Researcher: The target is a DUF1492 domain-containing protein from Absicoccus.

Target sequence: MDAKEYLRGIRKISYQIKEKREEIATLQAQIEGGSIGFESDGTQSGHTDTERNAHMIMDLTALKDELDHQSDMLILAMEKAIRLIAQMDDPLSQSILRLRYVRFESWESISTDLNYSVRHVHRLHAIALGEFQRILDKM

Starting minibinder: GRARRRRRRFRREVRRYASSVEGFIDGLRNDSSDEEDKAELRRSIRRHFRRIRSSPAATPAQIRAARRLLDWVFSGDPDRPPSDRILDALLR

Modeller: All structures and binding effects here are inferred by computation, not observed.

Researcher: In the binder's first helix, S19 hydrogen-bonds to the backbone of target V118 and R119, while E22 forms a salt bridge with R119. Does S19→G/E22→Q impair predicted binding?

Modeller: Yes, predicted binding is impaired, and the mutant has no reliable placement on the target. Losing the serine hydroxyl, losing the charge or loosening the helix with glycine could each be responsible.

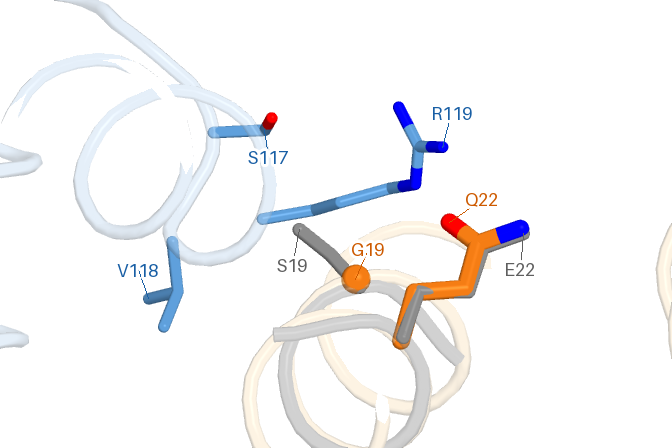
S19→G/E22→Q beside target S117, V118 and R119, with old side chains gray, new ones orange and target residues blue. These views use one predicted model apiece and draw its polar contacts as dashes; a bond that most other predictions lack is treated as absent in the text.

Researcher: Binder N30, also in the first helix, rests against target A126. Is N30→I an upgrade or a downgrade?

Modeller: A predicted downgrade, with no convincing complex. Branched isoleucine may fit poorly against the target helix.

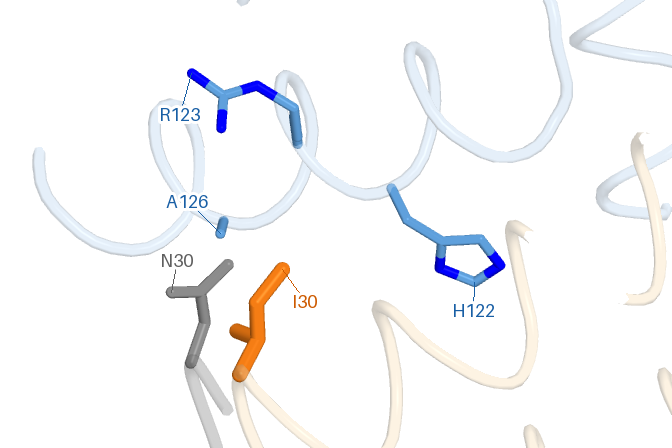
N30→I near target H122, R123 and A126.

Researcher: Binder S20 only grazes target V118. Does S20→T raise, lower or preserve binding?

Modeller: It raises predicted binding, and this mutant becomes the current lead. T20 packs against V118, and binder L41 gains contact with target W107. Threonine's extra methyl probably supplies a nonpolar surface for the valine.

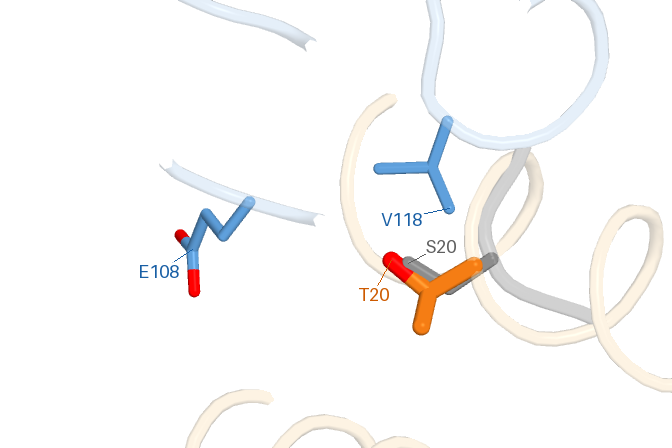
S20→T with target E108 and V118.

Researcher: N30 touches target A126, and L41, in the binder's second helix, lies against target W107 and H122. Judge N30→L/L41→Y: does binding drop?

Modeller: Yes, it is predicted to drop. L30 meets target H122 and R123, while Y41 packs against W107 and V118 and hydrogen-bonds to H122. But the binder shifts, losing S19's hydrogen bonds to the target backbone and D31's backbone bond to target K4. Either larger side chain might force that move.

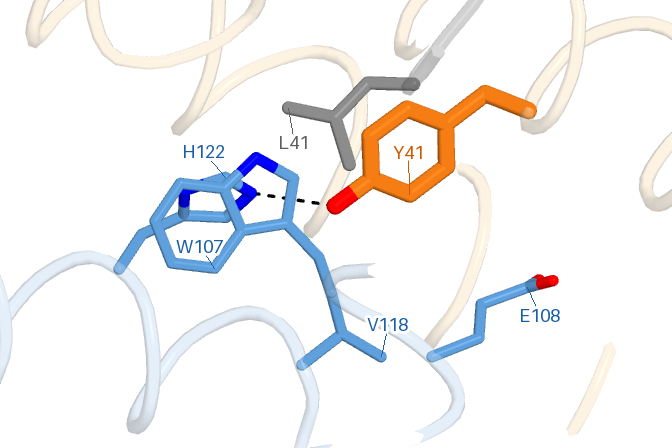
L41→Y among target W107, E108, V118 and H122.

Researcher: The current lead's T20 sits against target V118. What's the binding outcome of T20→D?

Modeller: A large predicted reduction, leaving the binding mode uncertain. A carboxylate probably suits neither the nonpolar valine nor the target's nearby acidic E108.

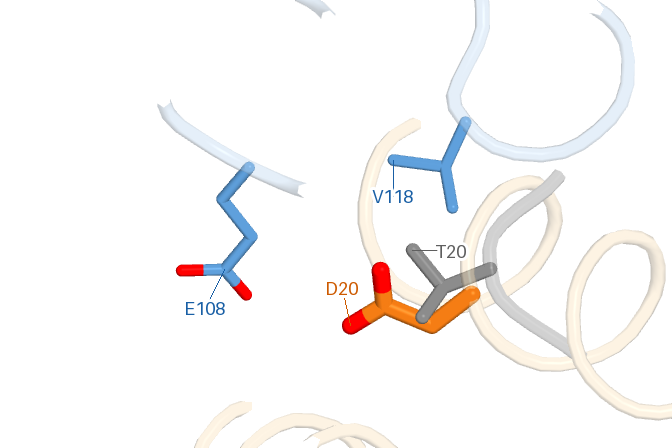
T20→D with target E108 and V118.

Researcher: Binder D26, in the first helix, forms salt bridges with target R119 and R123. Is D26→R a gain-of-affinity mutation?

Modeller: No, computed affinity falls sharply, and no dependable complex emerges. Reversing the charge likely turns attraction to those arginines into repulsion.

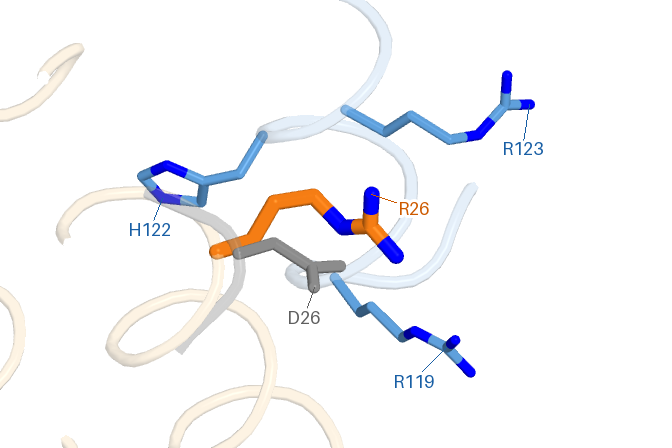
D26→R near target R119, H122 and R123.

Researcher: In the second helix, binder E40 pairs with target R100, packs against S106 and W107, and hydrogen-bonds to the W107 backbone. Does E40→G impair binding?

Modeller: Yes, severely in the prediction, which cannot place the binder with confidence. Glycine has no side chain to make those contacts and may also destabilize the helix.

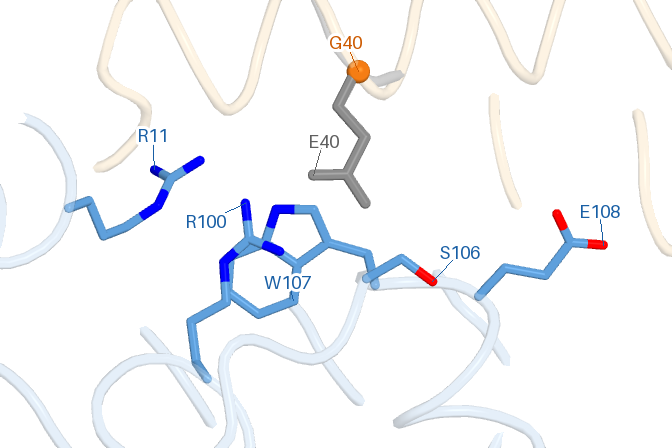
E40→G laid onto the earlier design's pose, with target R100, S106 and W107.

Researcher: A turn further along, binder S44 just brushes target E108. Is S44→T an upgrade or a downgrade?

Modeller: A predicted upgrade, so T44 joins T20 in the current lead. It packs against E108, plausibly because the added methyl fills a small gap while the hydroxyl remains compatible with the acid.

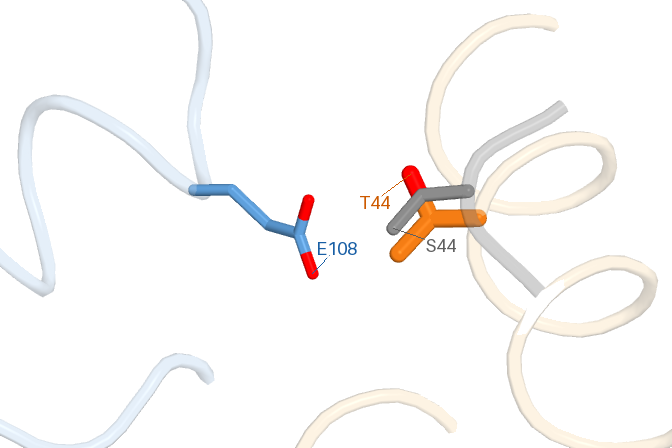
S44→T beside target E108.

Researcher: Binder S32, in the loop between those helices, contacts target A126. Does S32→Y raise, lower or preserve binding?

Modeller: It greatly lowers predicted binding, with no trustworthy arrangement of the chains. The loop may lie too close to the target helix to admit a ring.

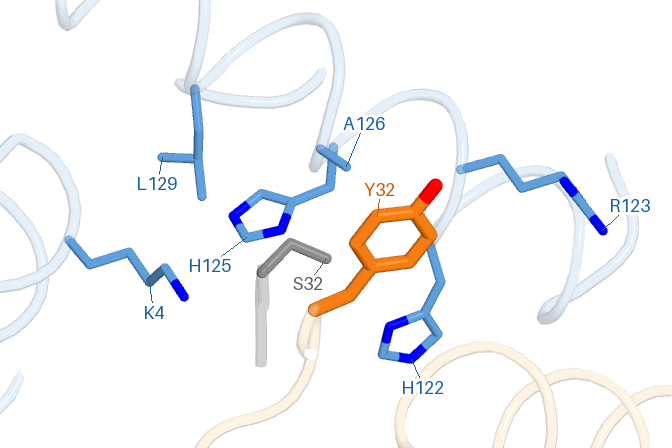
S32→Y near target K4, H125, A126 and L129.

Researcher: Binder S19 bonds to the backbone of target V118 and R119, and D26 pairs with R119. Judge S19→P/D26→S: does binding drop?

Modeller: Yes, it drops steeply in the model, and the binder's position becomes uncertain. Proline lacks both a hydroxyl and a backbone NH, and serine cannot form a salt bridge. Their separate costs are unknown.

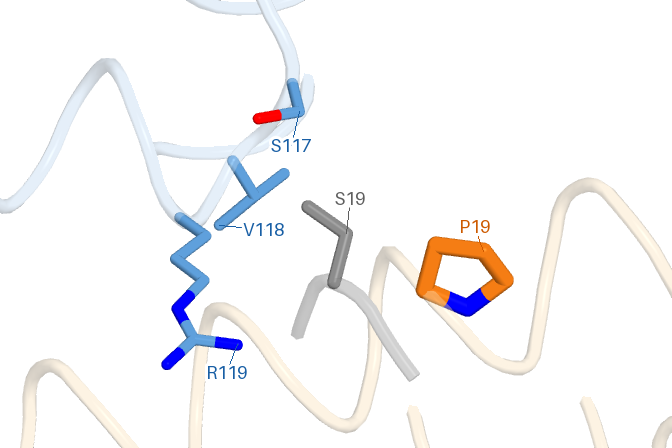
S19→P beside target S117, V118 and R119.

Researcher: Besides D26's salt bridge to target R119, binder H48 in the second helix hydrogen-bonds to target E108. What's the outcome of D26→N/H48→R?

Modeller: A reduction in predicted binding. N26 hydrogen-bonds to the R119 backbone, R48 forms a salt bridge with E108, and binder D34 gains one with target R8. However, T20 loses its packing against V118. That loss and the missing charge at 26 may outweigh the gains, though neither mutation is isolated.

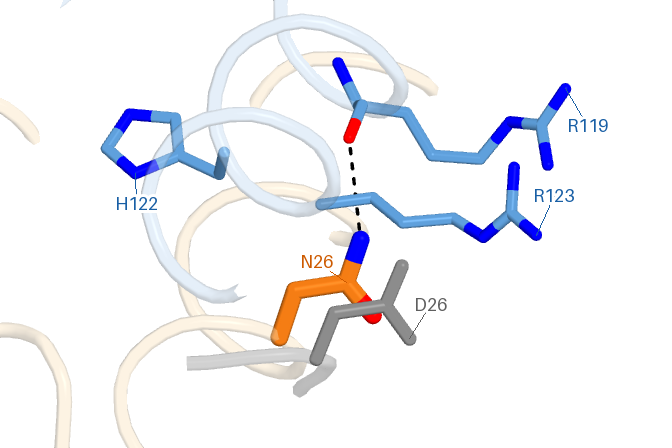
D26→N near target R119, H122 and R123.

Researcher: R92, at the binder's C-terminus, has no lasting target contact. Is R92→Q a gain-of-affinity mutation?

Modeller: No, predicted affinity is essentially unchanged, and the current lead stays. Q92 also remains clear of the target, probably explaining the indifference, although binder D26 picks up packing against target R123.

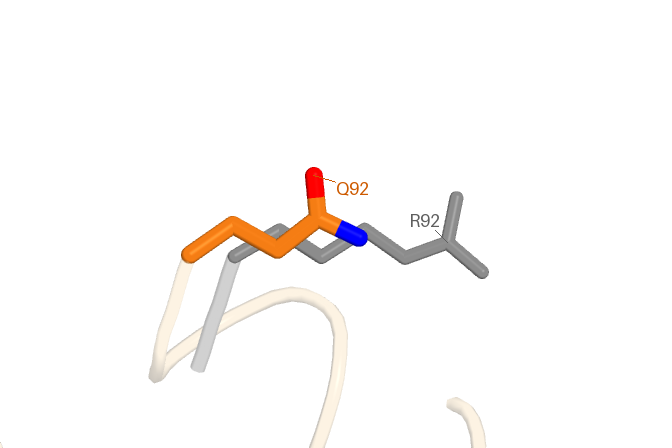
R92→Q, with no target residue close enough to be drawn.

Researcher: Binder N30 still rests on target A126. Does N30→D impair binding?

Modeller: Yes, predicted binding is greatly impaired. D30 hardly reaches A126, and T44 loses its packing against target E108, although D26 gains packing on target R119 and D34 a salt bridge with target R8. Placing a charge beside alanine may be costly, but the contacts don't explain so large a fall.

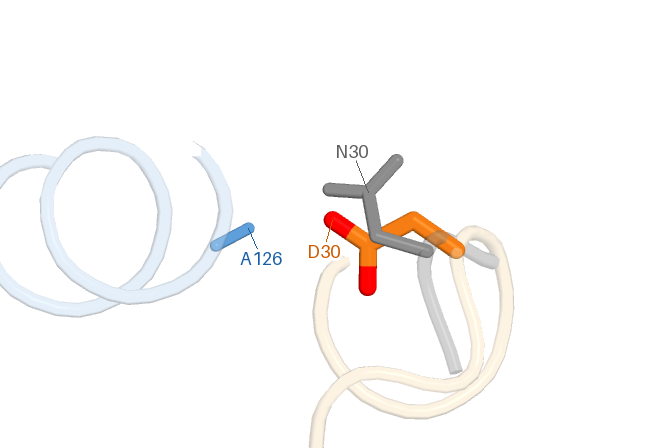
N30→D beside target A126.

Researcher: With N30 against target A126 and binder E36, in the second helix, against target Y15, is N30→A/E36→D an upgrade or a downgrade?

Modeller: A predicted upgrade, and both mutations enter the current lead. A30 only skims A126 and D36 makes no persistent contact, so new contacts don't account for it. Small, helix-favoring alanine may fit where larger or charged residues struggle, but the credit cannot be divided.

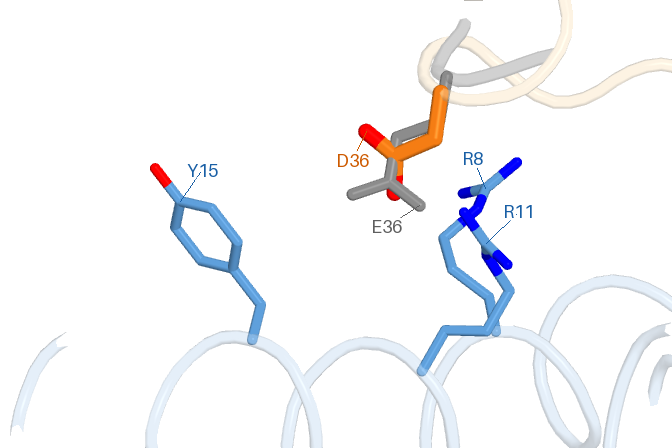
E36→D near target R8, R11 and Y15.

Researcher: Binder E22 packs against target R119 and pairs with its charge. Loop residue D31 makes a salt bridge and a backbone hydrogen bond with target K4. Does E22→L/D31→N raise, lower or preserve binding?

Modeller: It preserves predicted binding, so the current lead is kept. L22 still packs against R119, N31 hydrogen-bonds to K4 through both backbone and side chain, and D26 gains packing on target R123. These contacts apparently cover for the lost salt bridges.

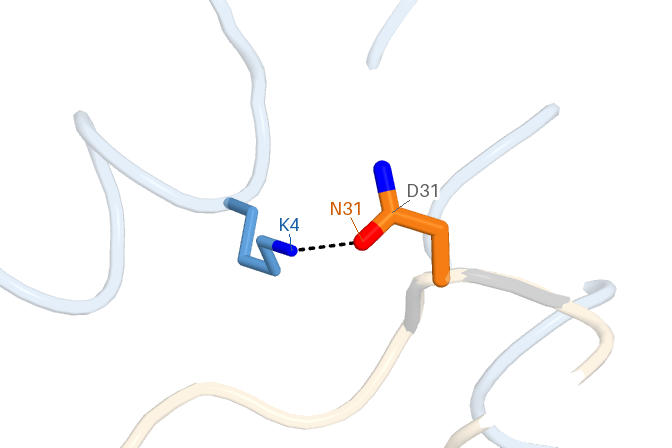
D31→N beside target K4.

Researcher: The current lead has E22 paired with target R119 and S32 against target A126. Judge E22→Q/S32→H: does binding drop?

Modeller: Yes, the predicted drop is large, with no credible docking. Since tyrosine at 32 fares similarly and leucine at 22 is tolerated, I suspect the histidine ring. Still, Q22 appears only in poorly ranked pairs, so it may contribute.

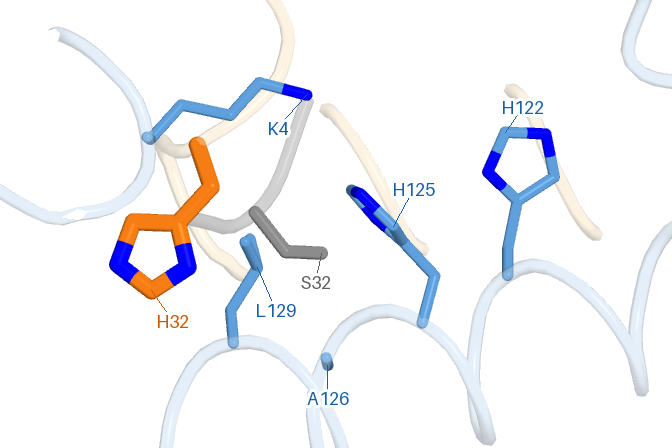
S32→H near target K4, H125, A126 and L129.

Researcher: Binder D31 holds target K4 by its charge and its backbone. What's the outcome of D31→N alone?

Modeller: No meaningful shift in predicted binding, and D31 stays. N31 keeps the backbone bond and replaces the salt bridge with a hydrogen bond, suggesting that a neutral polar partner suffices for K4.

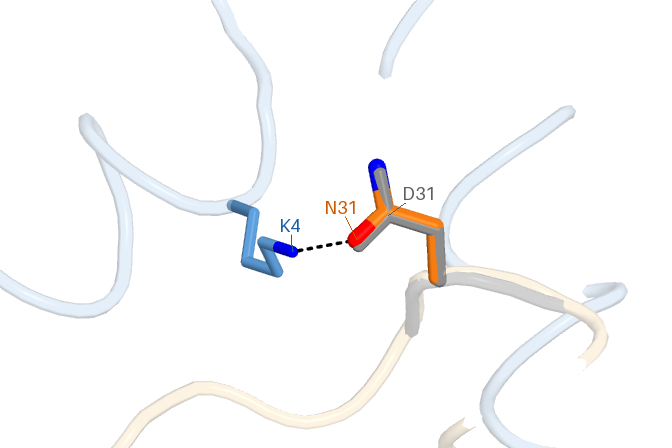
D31→N with target K4.

Researcher: Which design is best overall?

Modeller: The one carrying S20→T/N30→A/E36→D/S44→T. Its predicted binding is far better than the starting design's, and its interface is modelled confidently.

Final sequence: GRARRRRRRFRREVRRYASTVEGFIDGLRADSSDEDDKAELRRTIRRHFRRIRSSPAATPAQIRAARRLLDWVFSGDPDRPPSDRILDALLR

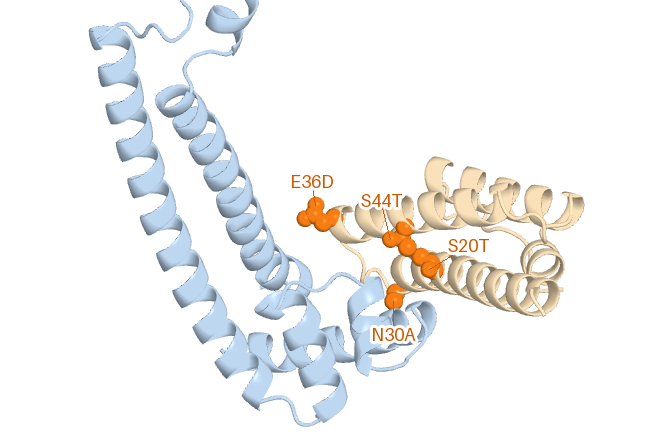
The whole final complex, with the target pale blue, the binder pale orange and side chains that differ from the start as orange spheres.

Researcher: What does this target want from a binder?

Modeller: The predictions favor acids facing its arginines: binder D26 at target R119 and R123, and E40 at R100 and the W107 backbone. They favor threonine at binder 20 and 44, packing against target V118 and E108, and keeping S19 bonded to the target backbone. Binder L41 lies against target W107 and H122. Binder D37 at target R100 and W107, and R47 and H48 at target E108, also contribute contacts, though none of these is varied alone.

Near target A126, small uncharged residues fare best: alanine at binder 30 and serine at 32. Charge seems optional at binder 31, and perhaps at 22 if packing remains. The predictions argue against acids at binder 20 or 30, a positive charge at 26, glycine at 40, and bulky side chains at 30 or 32.